# Side-chain swaps in a nanobody against a molybdopterin synthase subunit

The target is the molybdopterin synthase sulfur carrier subunit from an unclassified Chryseobacterium.

Target sequence: MKIKLNYYGKLTEITKKSSEKIDVEEMNVKSLKEKLGELYQSFRDITYQFAENNTMLEDKDVIQSEELDVFPPFSGG

Starting nanobody, numbered sequentially along the chain: EVQLVESGGGLVQPGGSLRLSCAASGSISGIDIMAWYRQAPGKGRELVAGITSSGVTKYADSVKGRFTISRDNAKNTLYLQMNSLRPEDTAVYYCAFEKPDYSSYKVYDYWGQGTLVTVSS

Co-folded model of the target and the binder:
């Protein structure tokens, strides 16, 4: 299964791209976070969120779309 | 050189409303995140609300249901509708824009000077 991820804000400094398609074994948030932590070590240590059709997903959720937005932590300053 | 300019702050009674606006003083493109932050006297700066270029929003728990963030991508203008204001909302409100630059792998931040909101009876 492939999901397109759109990266925002400081996440793009980690990924060095605005978007990419990722293969996941299961269409759920937990599996996707495990995959991203394998691709980018920094994602293991930061709090980011996925949004599906402009709705924030929780860690327990199933992914129903082929495209997600990835929100960085809003650290402000 | 681009600067952000906030407007719409002022003095309001508890329960009142204000609408903040933020616009760039020059030409700017490629802004993927816009956000409002606030800083009360003697406290740290905190996120109030953020919005992506795709329209996804996030709010601090203290303002959910009372504040609404929105943006106009064509004008690069950010808004904050503040309803049911409380004395604890008193702060200087700052807008911030984030612009990724994929050739340098950096994200550039732009900040306004802030606009004061005072909620007092």
């Amino acid at each position: 299964m492939k999901i397109k991820l759109n990266y925002y804000g400081k996440l793009t400094e980690i990924t060095k791209k605005s978007s990419e398609k990722i293969d996941v074994e299961e269409m759920n948030v937990k599996s996707l976070k495990e995959k991203l932590g394998e691709l980018y070590q920094s994602f293991r240590d930061i709090t980011y969120q996925f949004a599906e059709n402009n709705t924030m997903l929780e860690d327990k959720d199933v992914i129903q779309s082929e495209e997600l937005d990835v929100f960085p932590p809003f650290s402000g300053g | 050189e681009v600067q952000l300019v906030e407007s719409g702050g002022g003095l309001v009674q508890p329960g009142g409303s204000l609408r903040l606006s933020c616009a760039a003083s020059g030409s700017i493109s490629g802004i993927d995140i816009m956000a409002w932050y606030r800083q009360a006297p003697g406290k740290g700066r905190e996120l109030v609300a953020g919005i992506t270029s795709s329209g996804v929003t996030k709010y601090a728990d203290s303002v959910k249901g009372r504040f609404t963030i929105s943006r106009d991508n064509a004008k690069n203008t950010l808004y904050l509708q503040m309803n049911s204001l409380r004395p604890e909302d008193t702060a200087v409100y700052y807008c911030a824009f984030e612009k990724p630059d994929y050739s340098s792998y950096k994200v550039y931040d732009y900040w306004g000077q802030g606009t004061l909101v005072t909620v007092s009876s």

All structures here are computed, so read every effect on binding as a prediction rather than a measurement.

## 1. K58->Y

K58->Y is predicted to weaken binding. In the starting design, this CDR2 lysine hydrogen-bonds to target Q49 and rests against target F74. Tyrosine yields no reliable pose, so its contacts are unknown. The starting design remains the incumbent.

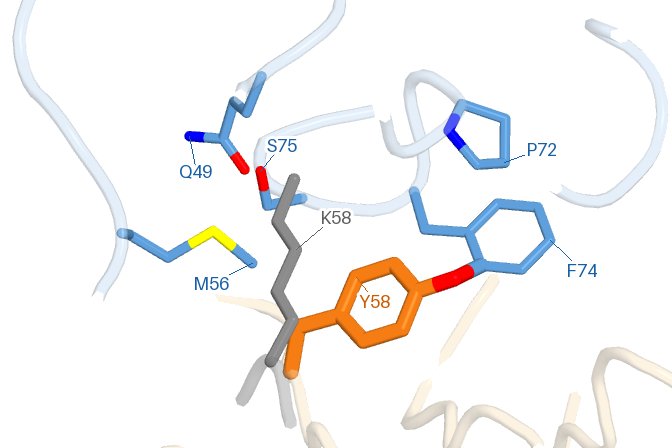
K58->Y near target Q49, M56 and F74, with the old side chain gray, the new one orange and target residues blue. In every panel, a dashed line is a polar contact in that particular model; the discussion ignores those that don't recur across predictions.

## 2. D32->E

Lengthening a CDR1 side chain with D32->E is predicted to be damaging. The aspartate lies against target Y8 and hydrogen-bonds to the backbone of target G9. The glutamate candidate cannot be placed with confidence and is dropped. Since the charge is unchanged, reach may be what matters.

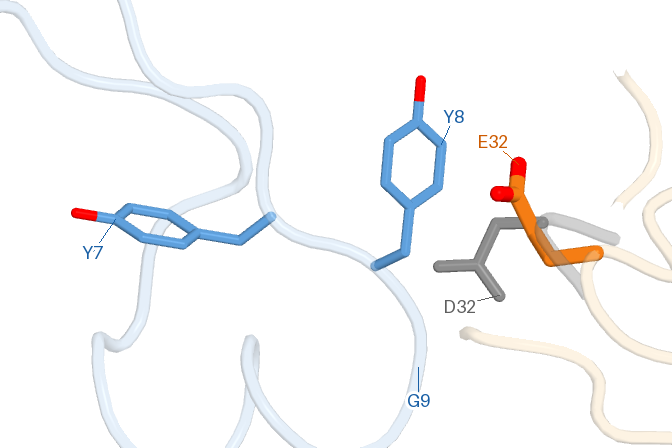
D32->E beside target Y7, Y8 and G9.

## 3. D32->W

D32->W is predicted to weaken binding too, and its pose is uncertain. Tryptophan is bulky and cannot accept a hydrogen bond as aspartate does. Together, the two swaps suggest that the target's Y8–G9 loop suits a short acceptor. D32 stays.

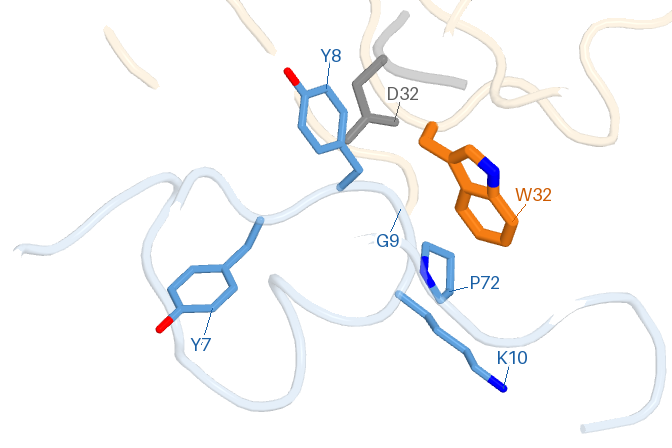
D32->W with target Y8, G9 and P72.

## 4. K58->Q

For K58->Q, the prediction is weaker binding. Glutamine could in principle replace lysine's hydrogen bond to target Q49, but no dependable pose emerges to show it. Being polar is evidently not enough, and the incumbent stands.

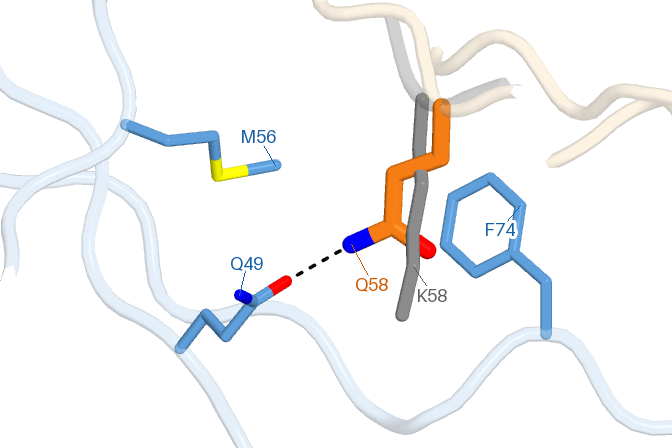
K58->Q near target Q49, M56 and F74.

## 5. E98->L

In CDR3, E98->L is predicted to be tolerated. The glutamate only grazes target G9 and K10, and leucine makes no consistent contact. Binder K58 gains packing on target M56, while binder I33 loses target G9 and binder D109 loses its salt bridge to target K10. With no net benefit, E98 is retained.

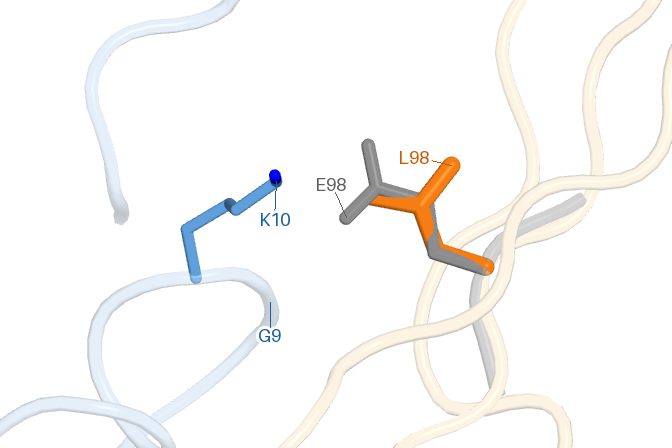
E98->L beside target G9 and K10.

## 6. P100->V

P100->V is predicted to strengthen binding. The CDR3 proline just brushes target T12, whereas valine packs against target G9, whose lack of a side chain lets a small hydrophobic group approach closely. Removing proline may also free the loop: binder E98 now hydrogen-bonds to the target K10 backbone.

Elsewhere, binder K58 reaches target M56, while binder S54, V56 and Y102 lose contact with target D69, A51 and T12, respectively. This candidate becomes the incumbent.

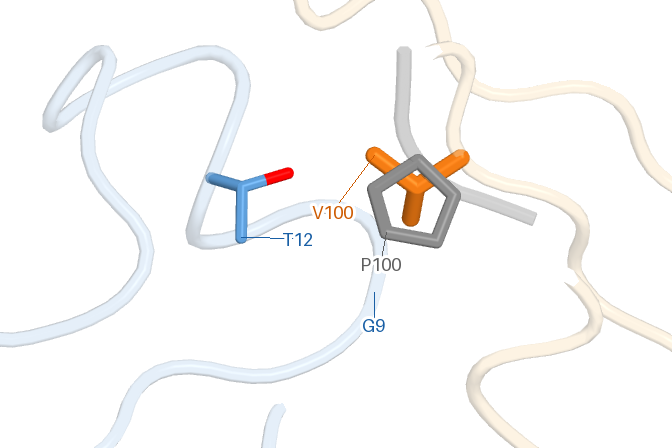
P100->V with target G9 and T12.

## 7. T52->S + V107->N

Together, T52->S + V107->N are predicted to be damaging. In CDR2, threonine touches target Y8 and F71, but the smaller serine keeps only F71. In CDR3, asparagine preserves valine's packing on target K10 and E13 and its backbone hydrogen bond to E13, adding hydrogen bonds to E13 and the K10 backbone. Lost aromatic packing might outweigh these gains, but neither swap is isolated. Both are discarded.

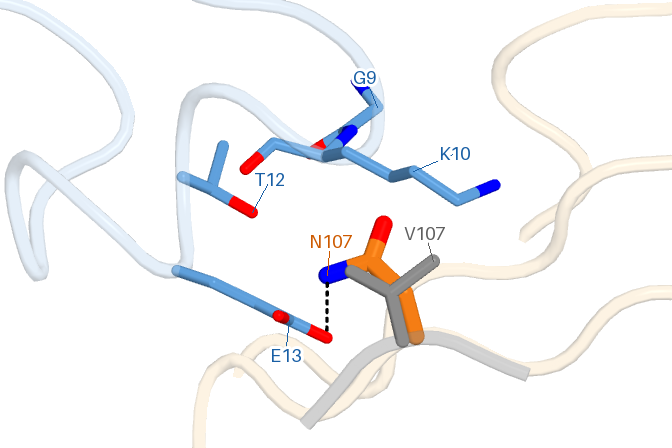
V107->N among target G9, K10, T12 and E13.

## 8. K58->Y

Repeated on the new incumbent, K58->Y is predicted to weaken binding sharply. Lysine here bonds to target Q49 and lies along target M56, F71 and F74. Tyrosine again gives no trustworthy pose, perhaps because a rigid ring cannot fit where a flexible chain does. K58 stays.

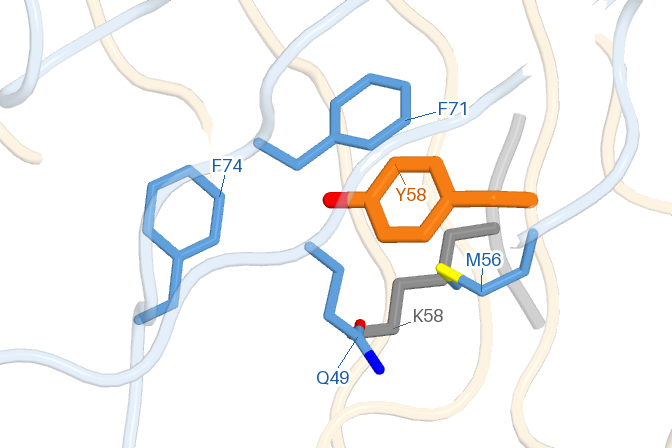
K58->Y with target Q49, M56, F71 and F74.

## 9. Y105->G

Y105->G is predicted to be severely damaging. This CDR3 tyrosine packs against target T12, K16 and K17, where the long lysine side chains can offer nonpolar surface to a ring. Glycine removes the ring and loosens the backbone, and either could explain why the pose becomes unreliable. The incumbent is unchanged.

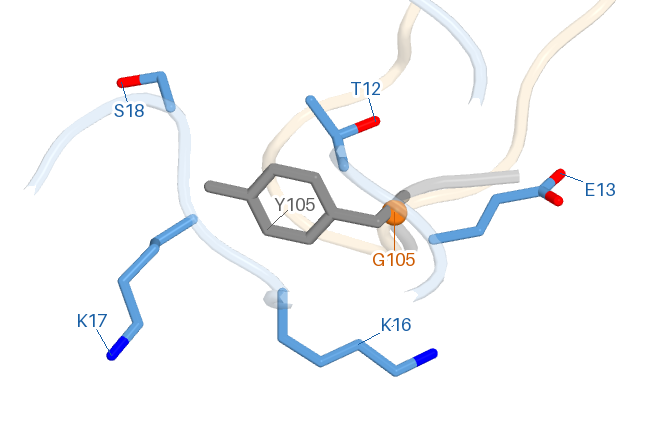
Y105->G near target T12, K16 and K17.

## 10. T52->L + V107->T

The pair T52->L + V107->T is predicted to strengthen binding greatly. Leucine contacts the same target rings as threonine, Y8 and F71, but offers them more hydrophobic surface. At binder position 107, threonine keeps valine's branched shape and its contacts with target K10 and E13, and adds a hydrogen bond to E13.

Binder S54 switches its hydrogen bond from target Y8 to D69, and binder K58 leaves target F74. Both swaps make chemical sense, though their shares of the gain are unknown. Both enter the incumbent.

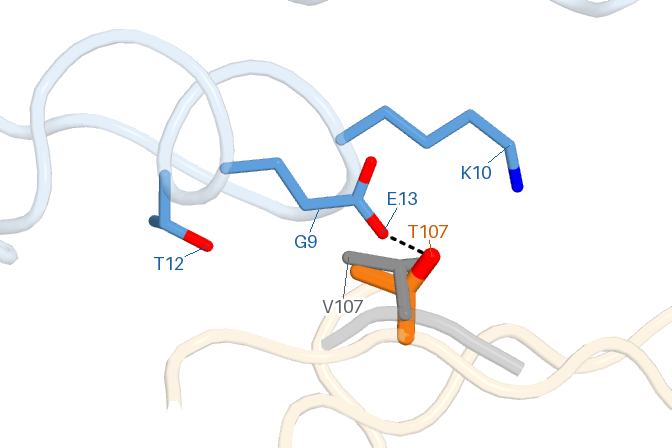
V107->T among target G9, K10, T12 and E13.

## 11. Y105->F

Y105->F is predicted to leave binding essentially unchanged. Phenylalanine covers target T12, K16 and K17 just as tyrosine does. Set beside the glycine result, this suggests that the ring matters and the hydroxyl is dispensable. The incumbent keeps Y105.

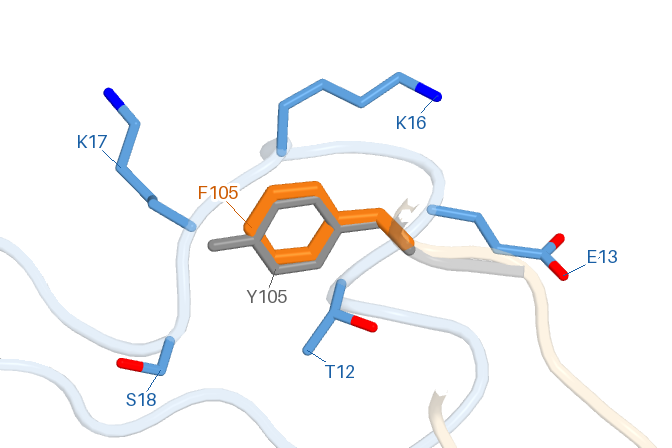
Y105->F near target T12, K16 and K17.

## 12. L52->Q + Y105->S

With L52->Q + Y105->S, binding is predicted to weaken drastically. Polar groups replace both the leucine against target Y8 and F71 and the ring against target T12, K16 and K17. No credible pose results, and either loss could be responsible. Neither swap is kept.

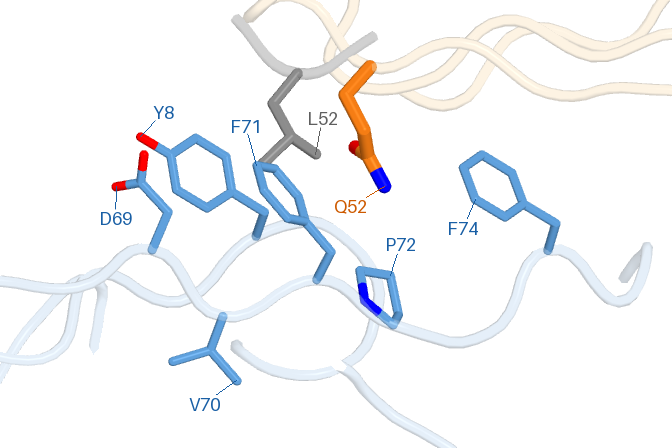
L52->Q near target Y8, D69 and F71.

## 13. T107->N

T107->N is predicted to be damaging. Asparagine retains threonine's contacts with target K10 and E13 and adds hydrogen bonds to target T12 and the K10 backbone, while binder W111 picks up target G76. The contacts do not explain the setback. Burying an amide may cost more than its bonds repay, or the branched shape may fit better. T107 stays.

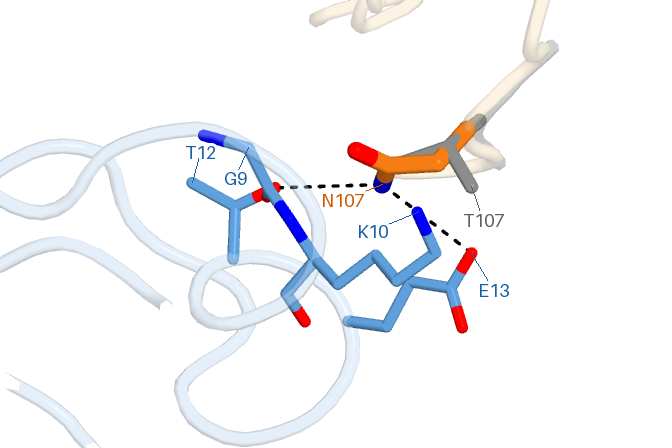
T107->N with target K10, T12 and E13.

## 14. S54->F

A large weakening of binding is predicted for S54->F. The CDR2 serine touches target Y8 and hydrogen-bonds to target D69. Phenylalanine keeps the Y8 contact but has no donor for D69, and probably puts nonpolar bulk beside that charged group. The candidate is set aside.

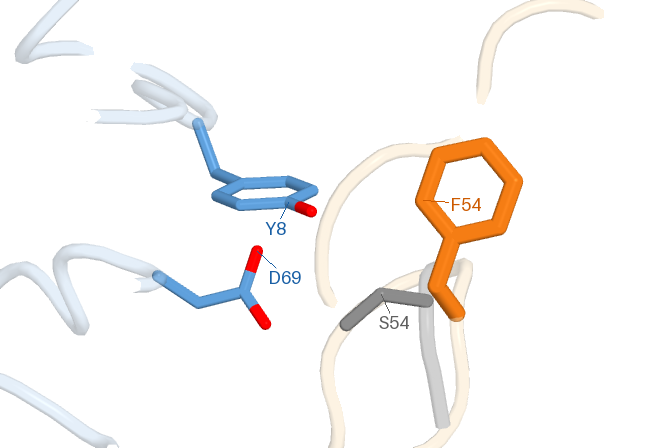
S54->F beside target Y8 and D69.

## 15. V56->H + E98->K

V56->H + E98->K is predicted to be highly damaging, and the nanobody adopts a different pose. The CDR2 valine packs on target A51, D69 and F71, whereas histidine meets target M56 instead. Binder E98 lies against target G9 and K10 and now forms a salt bridge with K10. Its replacement, lysine, ends up at target F74 and the P72 backbone. Repulsion from K10 or a poor histidine fit could each drive the move. The incumbent holds.

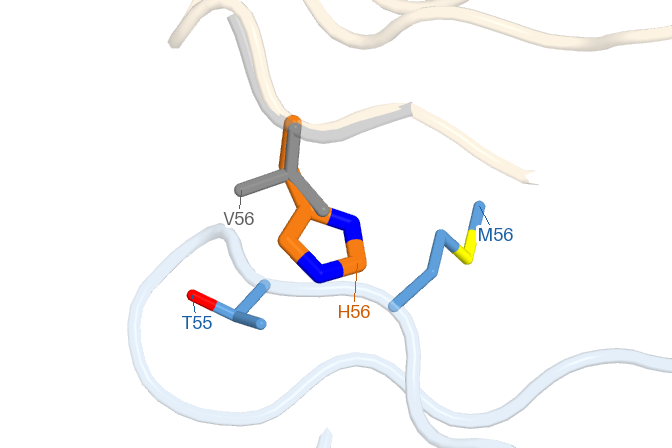
V56->H near target T55 and M56, with the old binder laid onto the new pose.

## 16. K58->E

The charge reversal K58->E is predicted to be tolerated. Glutamate gives up target Q49, M56 and F71 and packs on target F74. Binder L52 also gains F74, and framework Y37 and L47 rearrange around target F74 and S75, while binder I33 loses target Y8 and G9.

Neither the positive charge nor the Q49 bond therefore seems essential in this incumbent. The contacts leave unexplained why glutamine fared worse in the starting design. K58 is retained.

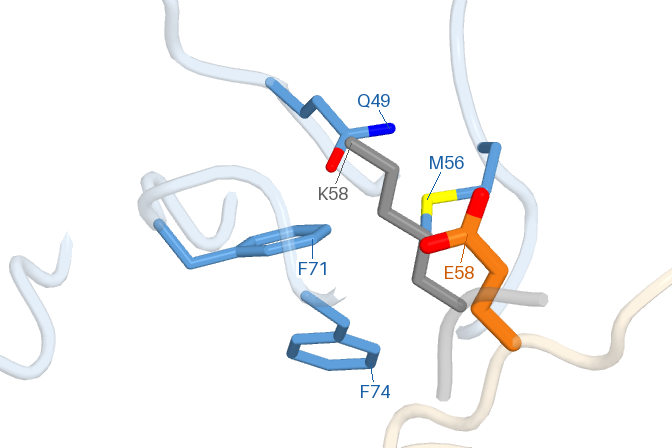
K58->E with target Q49, M56, F71 and F74.

## 17. G50->P

G50->P is predicted to be advantageous. This CDR2 glycine scarcely reaches target F71 and F74, while proline packs against both. Its compact ring plausibly fills a gap beside the aromatics and may stiffen the backbone. Binder I33, Y37 and S54 lose packing on target P72, F74 and Y8, respectively, yet the candidate takes over as incumbent.

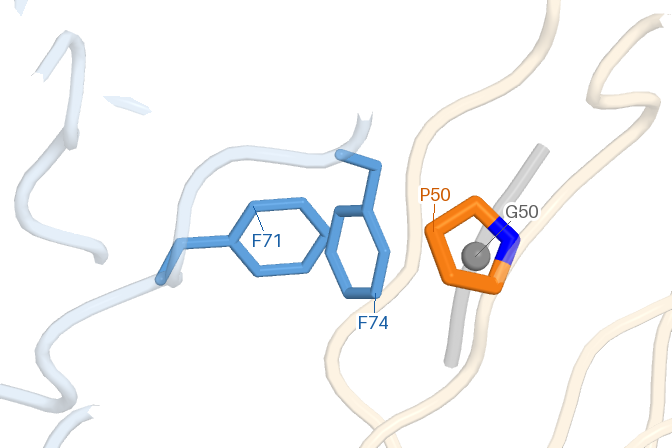
G50->P beside target F71 and F74.

## 18. D32->Q + L52->R

D32->Q + L52->R is predicted to weaken binding severely. Glutamine lengthens the short residue at target Y8 and G9, and arginine brings a charge to leucine's place against target Y8 and F71. The model cannot settle on a convincing pose, and the two effects cannot be separated. Both swaps are dropped.

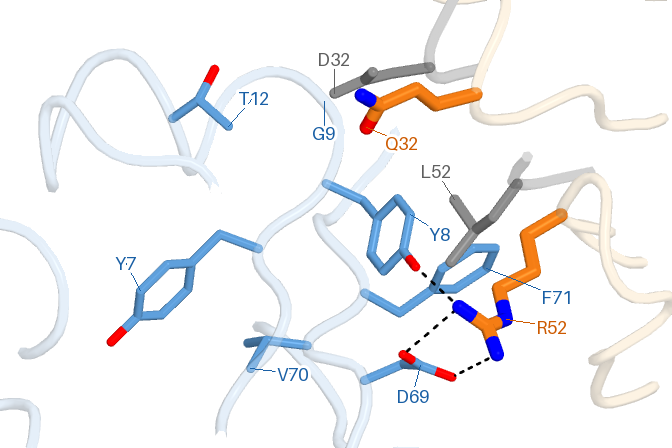
D32->Q + L52->R near target Y8, G9, D69 and F71.

## The resulting design

The best design is candidate 17, carrying G50->P + T52->L + P100->V + V107->T. It is predicted to bind much more strongly than the starting nanobody, with a confidently modeled interface.

Final sequence: EVQLVESGGGLVQPGGSLRLSCAASGSISGIDIMAWYRQAPGKGRELVAPILSSGVTKYADSVKGRFTISRDNAKNTLYLQMNSLRPEDTAVYYCAFEKVDYSSYKTYDYWGQGTLVTVSS

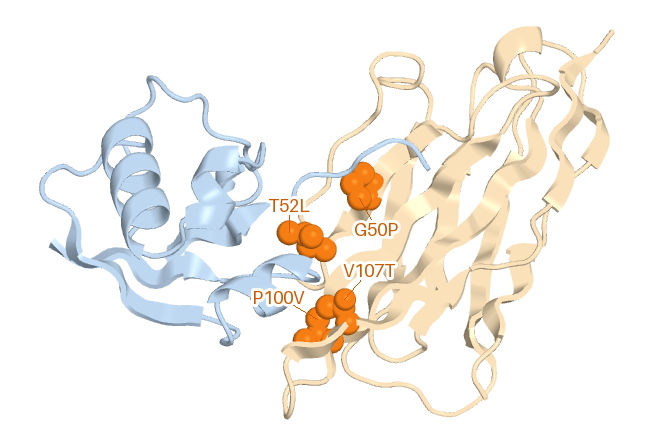
The final complex, with the target pale blue, the binder pale orange and side chains that differ from the start as orange spheres.

## What this target wants from a binder

The predictions favor nonpolar cover for target Y8, F71 and F74, supplied by binder I33, L47, P50, L52 and V56. Beside that patch they favor short polar side chains: binder D32 for the target G9 backbone and binder S54 for target D69.

Along the target's G9–K17 stretch, they favor a small hydrophobic residue at binder position 100, threonine at 107 against target K10 and E13, and an aromatic ring at 105 against target T12, K16 and K17. Binder E98 and D109 pair with target K10, although an earlier design tolerates leucine at 98. Binder position 58 accepts lysine or glutamate.

The predictions argue against larger residues at binder positions 32 and 54, tyrosine or glutamine at 58, loss of the ring at 105, and asparagine at 107, despite its extra hydrogen bonds. Serine, glutamine or arginine at 52, histidine at 56 and lysine at 98 also look unfavorable, though each appears only alongside another swap.